Swaps in a minibinder against a DUF3168 domain-containing protein

The target was a DUF3168 domain-containing protein from Streptomycetaceae, or possibly one domain of it.

Target sequence: MRDLASLDAELLVVDWLSNHEELTGVLGGKGRIGARNAPPYPRIRITQIPGGAAAGWRWLGTFHIQVEALGDLDRSTARPALHLAFSTAVKALHELTVRPALPGQPVVTAVQALSTGGWLPEPTGQGRYLGVVALTAHPAAG

Starting binder: GDEEQEKIQKLIVWLERFLTLLEFAEGQDEEYREEAKKEVRVLLKIVKKQIKKYYPYMTDEQKERVKELLAKIDELLNQ

The two are predicted to dock like this:
Amino acid sequence: MRDLASLDAELLVVDWLSNHEELTGVLGGKGRIGARNAPPYPRIRITQIPGGAAAGWRWLGTFHIQVEALGDLDRSTARPALHLAFSTAVKALHELTVRPALPGQPVVTAVQALSTGGWLPEPTGQGRYLGVVALTAHPAAG
Amino acid sequence: GDEEQEKIQKLIVWLERFLTLLEFAEGQDEEYREEAKKEVRVLLKIVKKQIKKYYPYMTDEQKERVKELLAKIDELLNQ
Repeated sequence: MRDLASLDAELLVVDWLSNHEELTGVLGGKGRIGARNAPPYPRIRITQIPGGAAAGWRWLGTFHIQVEALGDLDRSTARPALHLAFSTAVKALHELTVRPALPGQPVVTAVQALSTGGWLPEPTGQGRYLGVVALTAHPAAG
Repeated sequence: GDEEQEKIQKLIVWLERFLTLLEFAEGQDEEYREEAKKEVRVLLKIVKKQIKKYYPYMTDEQKERVKELLAKIDELLNQ
């Protein structure tokens, strides 16, 4: 049994999204979800905001994840495509609450979009759609 | 300890990112500015709670940096 102090919420989210067929289809491949702003694009960047509830709680924790849909550096990725990628990523995150319980995996009981997502291109002009999601989880059984 | 310092350093980086975004937004149209403020307000609530939790572990220099960043961010959010 793993307690919430050892949960890597960023890794959980990246692994879940990387295996989500609708999202990877929208992005054009599985290698397009991770913690970095790097090709290939479009991609989803996942960044955990430090110190979620798990740091001090054993049975139930809330973790905050920034979700960014990033376009090609030459600005060829259209705003609607990034909006779709962002929206699909958030939809995929909500599906964590209905996934089958598996031994050794944490149980995500709630997902809440804390922002509706915003179109905020990088200063370089790279397209970016970003928002914040809260995940509530309890530790894996056995 | 080192775990607390790692989280403090990341929280300061997040505050610096908020300030950078808001300063860039000053040169953009109103839609961008308002969207940036909206996102920073959401993120700042989360980060402020963590800053309060880790405040006792901060050095005097870290506390002063955090105060400076928060003041600049609040100024830009309220104009």

Every structure and binding effect described here was computed, not measured.

Design 1. Applied to the starting binder, leucine 11 to isoleucine and glutamate 39 to histidine were predicted to favor binding strongly. On the binder's second helix, Glu39 had hydrogen-bonded to the target's Ser115 and lain against Leu120 and Leu130. His39 kept Leu130 and bonded to Gln66 instead. Ile11, on the first helix, only grazed the target's Pro50. A neutral ring may suit this partly nonpolar patch better than a charge, though neither swap was tested alone. This became the running best.

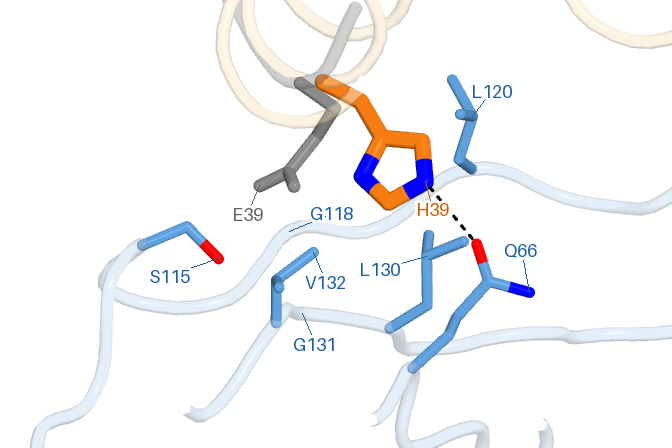
Glutamate 39 to histidine, with the old side chain gray, the new one orange, and target residues including Gln66, Ser115 and Leu130 blue. These views use one predicted model apiece and draw its polar contacts as dashes; the text follows the consensus of the predictions, so the two can differ.

Design 2. What leucine 43 to aspartate and isoleucine 46 to valine did, basically, was cut predicted binding sharply. Leu43 had rested on the target's Ile49 and Val132, and Ile46 on His64. The variant could not be placed reliably, but burying a charge between nonpolar side chains was a plausible cost.

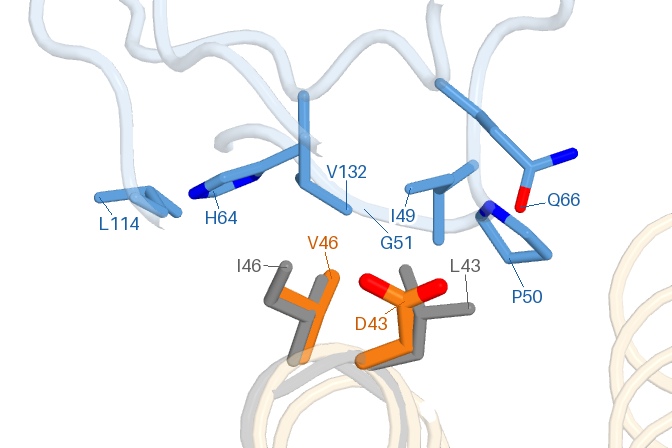
Leucine 43 to aspartate and isoleucine 46 to valine, overlaid on the earlier pose near target Ile49, His64 and Val132.

Design 3. In the computational screen, tryptophan 14 to valine and phenylalanine 24 to aspartate were predicted to weaken binding greatly. On the first helix, Trp14 had covered the target's Thr47, Ile49, Pro50 and Gln66; valine reached only Pro50. Asp24 still met the target's Pro123, but offered a charge in place of a ring. Either loss of nonpolar surface could have mattered.

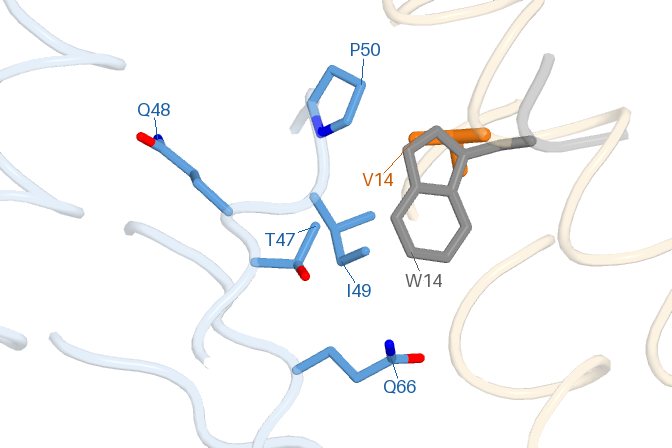
Tryptophan 14 to valine beside target Thr47, Ile49, Pro50 and Gln66.

Design 4. Checked in silico, alanine 36 to glutamate with valine 42 to alanine looked like a major downgrade. Ala36 had sat against the target's Leu120, and Val42 against Val132. No dependable pose emerged. Glutamate may have crowded the first contact, while alanine may have fallen short of the second.

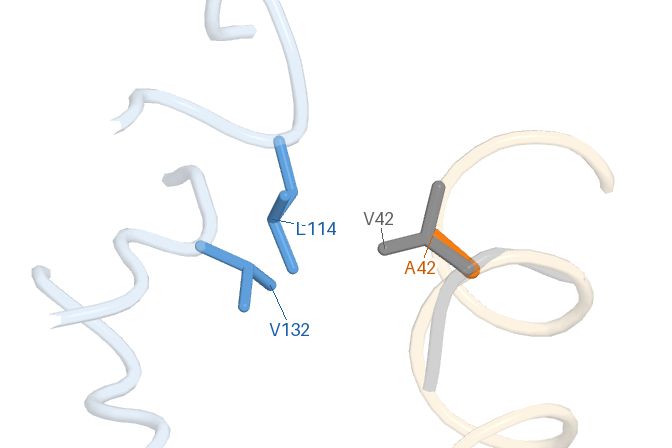
Valine 42 to alanine, overlaid on the earlier pose near target Leu114 and Val132.

Design 5. From what the model said, tryptophan 14 to valine and alanine 36 to serine likely diminished binding severely. The binding position was uncertain. The swaps removed the broad ring from the target's Thr47–Pro50 stretch and added a hydroxyl where the binder had met Leu120, both plausible losses.

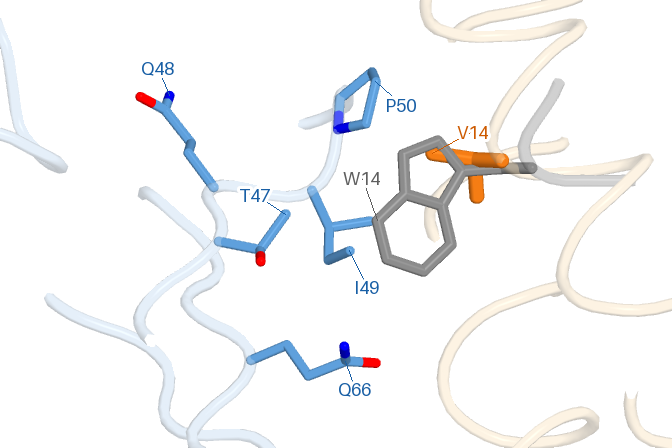
Tryptophan 14 to valine near target Thr47, Ile49 and Pro50.

Design 6. Applied to the running best, tryptophan 14 to alanine and isoleucine 46 to glutamine heavily disfavored modelled binding. New contacts could not be assigned. Alanine presumably left the target's Ile49 and Pro50 more exposed, while glutamine replaced the hydrocarbon against His64 with a flexible, polar chain.

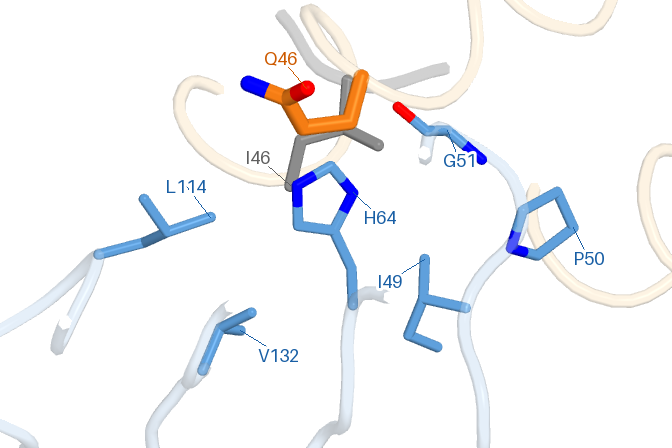
Isoleucine 46 to glutamine near target Ile49, His64 and Leu114.

Design 7. What histidine 39 to serine and lysine 53 to threonine did was reduce expected binding substantially. The model settled on no convincing complex. Lys53 had only brushed the target's Ala54, so suspicion fell on serine, probably too short to reproduce histidine's bond to Gln66 and contact with Leu130.

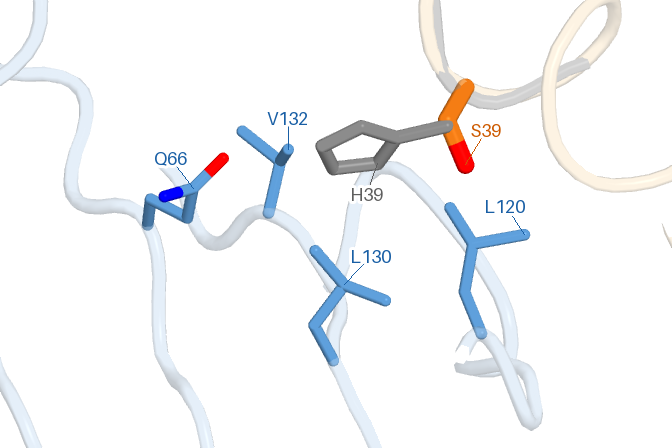
Histidine 39 to serine, overlaid on the earlier pose near target Gln66 and Leu130.

Design 8. In the screen, tryptophan 14 to glutamine and leucine 43 to tyrosine were predicted to weaken binding markedly. The pose was unresolved. Glutamine lacked tryptophan's wide aromatic face, and tyrosine may have been too bulky for leucine's place on the target's Ile49 and Val132.

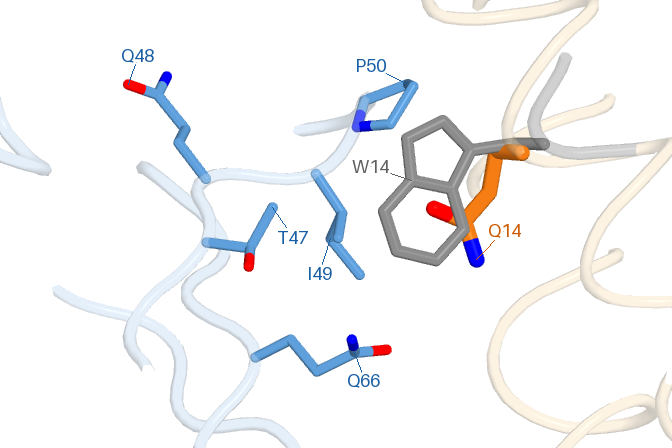
Tryptophan 14 to glutamine beside target Thr47, Ile49, Pro50 and Gln66.

Design 9. Checked in silico, glutamate 35 to isoleucine with isoleucine 46 to arginine looked like a steep downgrade. Both second-helix positions kept their target partners: Gly118 and Leu120 for residue 35, His64 for residue 46. The contacts therefore did not explain the drop, although arginine's charge may have been awkward to bury.

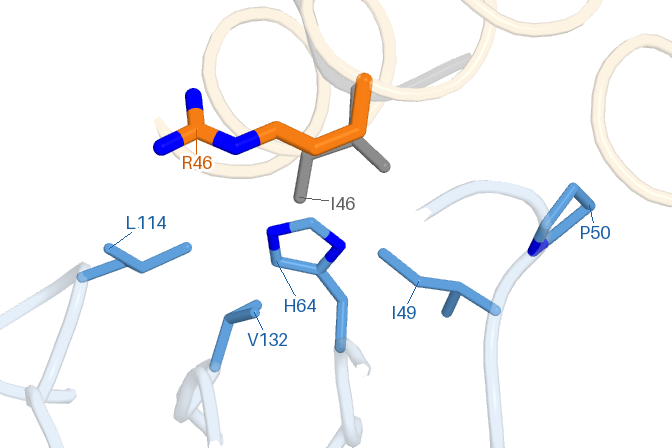
Isoleucine 46 to arginine near target Ile49 and His64.

Design 10. According to the model, tryptophan 14 to phenylalanine and glutamate 26 to glutamine likely had little effect on binding. Phe14 lost the target's Gln66 but retained Thr47, Ile49 and Pro50, suggesting that an aromatic ring supplied most of what was needed. Position 26 had no lasting target contact either way. The running best stood.

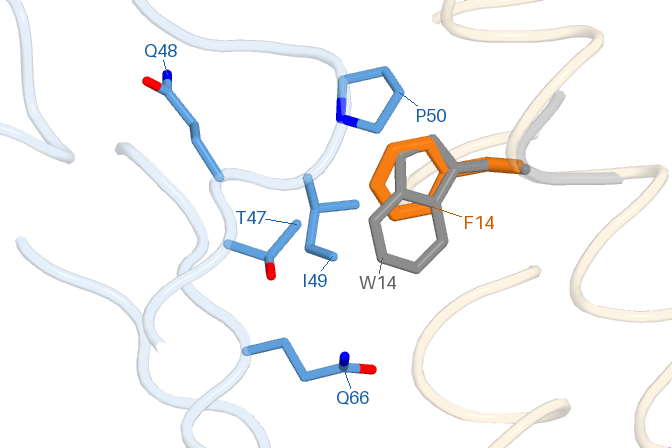
Tryptophan 14 to phenylalanine beside target Thr47, Ile49, Pro50 and Gln66.

Design 11. Applied to the running best, glutamate 3 to leucine and glutamate 31 to lysine were predicted to be roughly binding-neutral. Leu3 gave up a contact with the target's Arg2. Lys31 replaced a salt bridge to the target's Arg79 with neighboring positive charges, so that bridge seemed dispensable. Neither swap was kept.

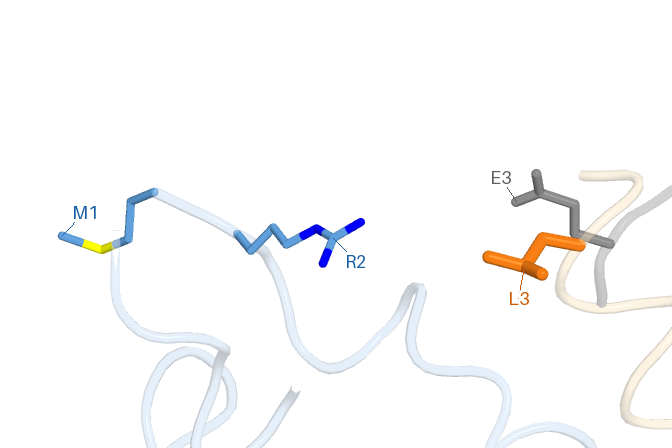
Glutamate 3 to leucine near target Met1 and Arg2.

Design 12. What phenylalanine 24 to leucine and alanine 36 to proline did was lower computed binding drastically. No trustworthy pose was found. Leucine removed the ring against the target's Pro123, and proline, which lacks a backbone hydrogen-bond donor, may have distorted the second helix where it met Leu120.

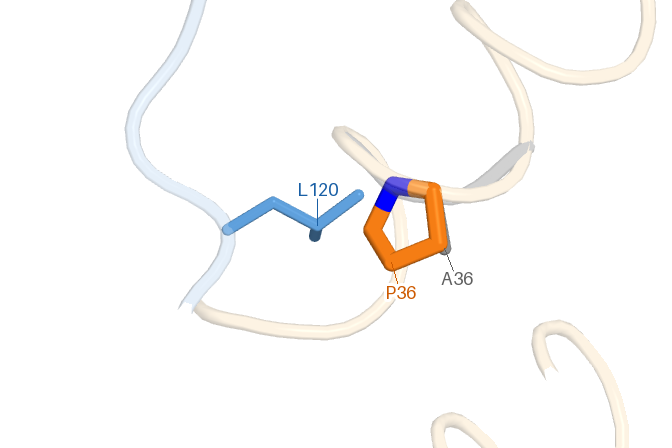
Alanine 36 to proline, overlaid on the earlier pose beside target Leu120.

Design 13. In the screen, phenylalanine 24 to leucine and lysine 38 to arginine were predicted to weaken binding considerably. Leu24 still touched the target's Pro123, while Arg38 lost lysine's hydrogen bond to the target's Thr116. Aromatic rings stack well on proline, so either the missing ring or the missing bond could have been responsible.

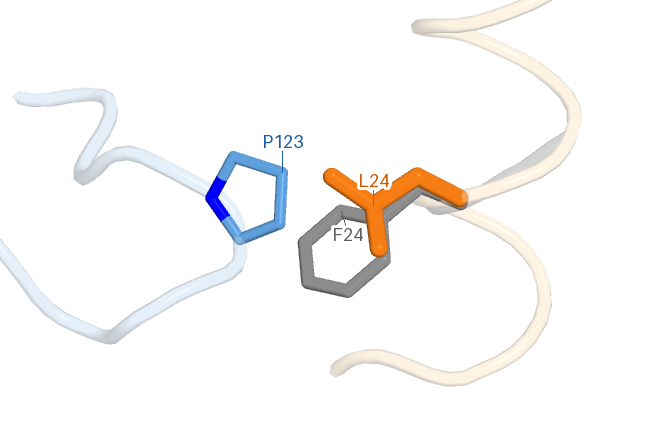
Phenylalanine 24 to leucine beside target Pro123.

Design 14. Checked in silico, phenylalanine 24 to histidine with leucine 43 to isoleucine looked like a binder upgrade. His24 kept a flat ring on the target's Pro123, and Ile43 kept leucine's partners, Ile49 and Val132. The binder's Ile46 also regained contact with the target's Ile49. A snugger fit was plausible, but the gain could not be assigned to either swap. This became the running best.

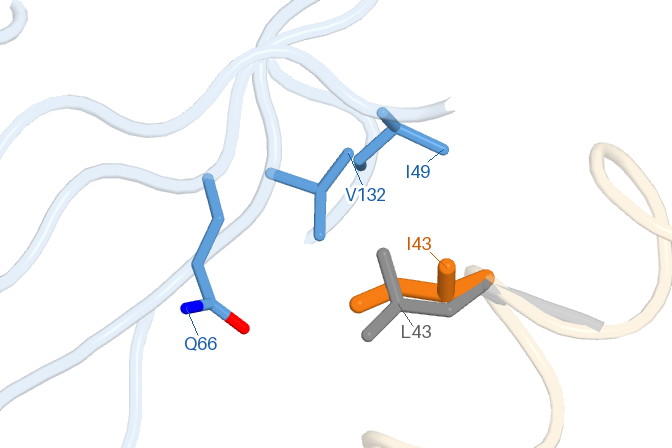
Leucine 43 to isoleucine near target Ile49, Gln66 and Val132.

Design 15. From what the model said, histidine 39 to methionine and valine 47 to histidine likely diminished binding greatly. Met39 lay on the target's Leu120, Leu130 and Gly131 but lost the bond to Gln66, hinting that nonpolar contact alone was insufficient. His47 pressed on the target's Pro50, which valine had only skimmed, and may have nudged the helix, since Ile46 lost the target's Ile49.

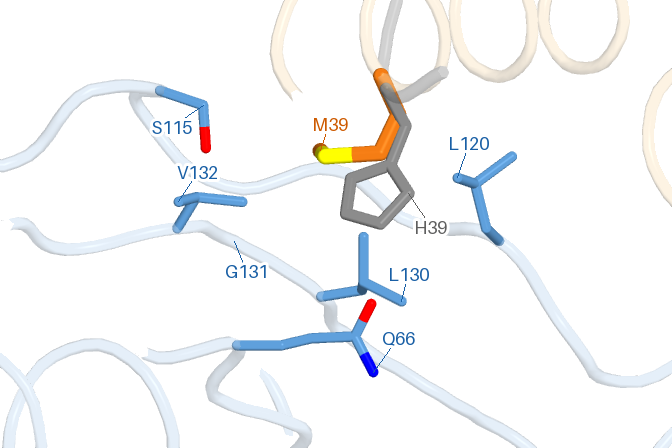
Histidine 39 to methionine near target Gln66, Leu120, Leu130 and Gly131.

Design 16. Applied to the running best, tryptophan 14 to leucine and isoleucine 46 to valine strongly disfavored predicted binding. Of tryptophan's target partners, Leu14 kept only Ile49. Val46 held the target's His64 but no longer reached Ile49. Both side chains remained nonpolar, so lost size and shape were the likelier problem.

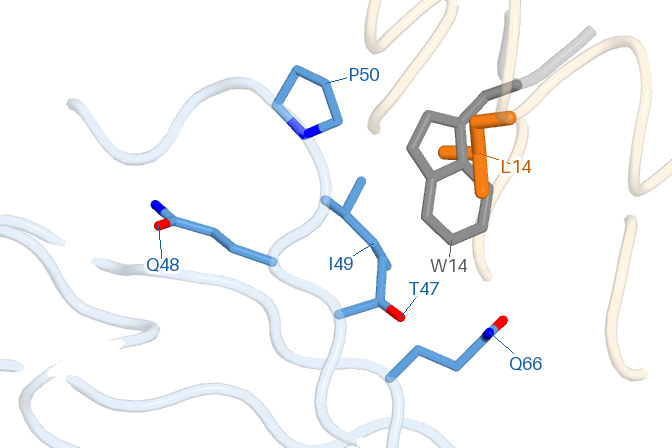
Tryptophan 14 to leucine beside target Thr47, Ile49, Pro50 and Gln66.

Design 17. What arginine 17 to phenylalanine and alanine 36 to leucine did was reduce modelled binding sharply. Arg17 had just grazed the target's Thr47, and Phe17 made no consistent contact. Leu36 met the target's Leu120, as alanine had. These contacts left the drop unexplained, though leucine may have needed more room.

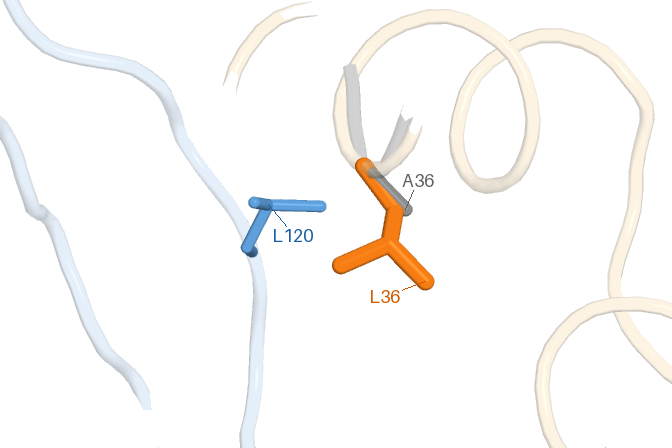
Alanine 36 to leucine beside target Leu120.

Design 18. In the screen, valine 42 to asparagine and isoleucine 43 to aspartate were predicted to weaken binding severely. The complex could not be modelled with confidence. Both original residues had rested on the target's Val132, and Ile43 also on Ile49, a greasy surface unlikely to repay stripping water from polar replacements.

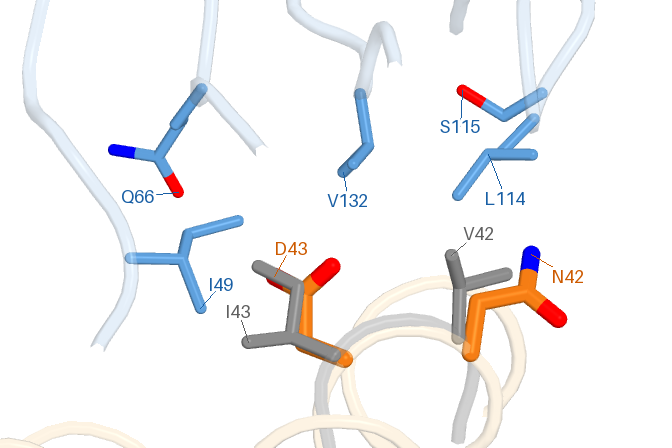
Valine 42 to asparagine and isoleucine 43 to aspartate, overlaid on the earlier pose near target Ile49 and Val132.

Design 14 was the overall best, carrying Ile11, His24, His39 and Ile43. Its interface was modelled with confidence, and its predicted binding was far better than the starting binder's.

Final binder: GDEEQEKIQKIIVWLERFLTLLEHAEGQDEEYREEAKKHVRVILKIVKKQIKKYYPYMTDEQKERVKELLAKIDELLNQ

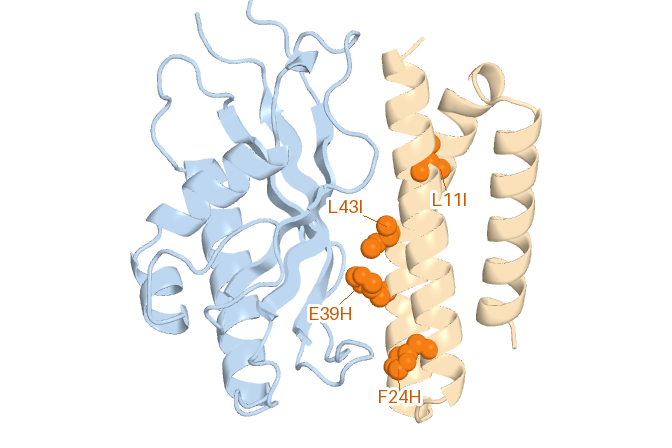
The final complex, with the target pale blue, the binder pale orange, and side chains that differ from the start as orange spheres.

The predictions favored an aromatic ring at binder position 14, tryptophan or phenylalanine, over the target's Thr47, Ile49 and Pro50, and a flat ring at 24 against Pro123. At 39 they favored histidine, which bonded to the target's Gln66 while resting on Leu130. The binder's Val42, Ile43 and Ile46 supplied branched nonpolar cover for the target's Val132, Ile49 and His64. The small Ala36 met the target's Leu120 alongside Leu21, Tyr32 and Glu35. Tyr32 also bonded to the target's Pro121 backbone, and the binder's Gln50 lay on Pro50 and Gly51, though Leu21, Tyr32 and Gln50 were never varied.

The predictions argued against non-aromatic residues at 14 or 24, replacing Ala36 or His39, and polar, charged or poorly sized residues at 42, 43 and 46. Positions 3, 26 and 31 appeared tolerant. Because every design paired two swaps, these preferences remained inferences, firmest where they recurred with different partners.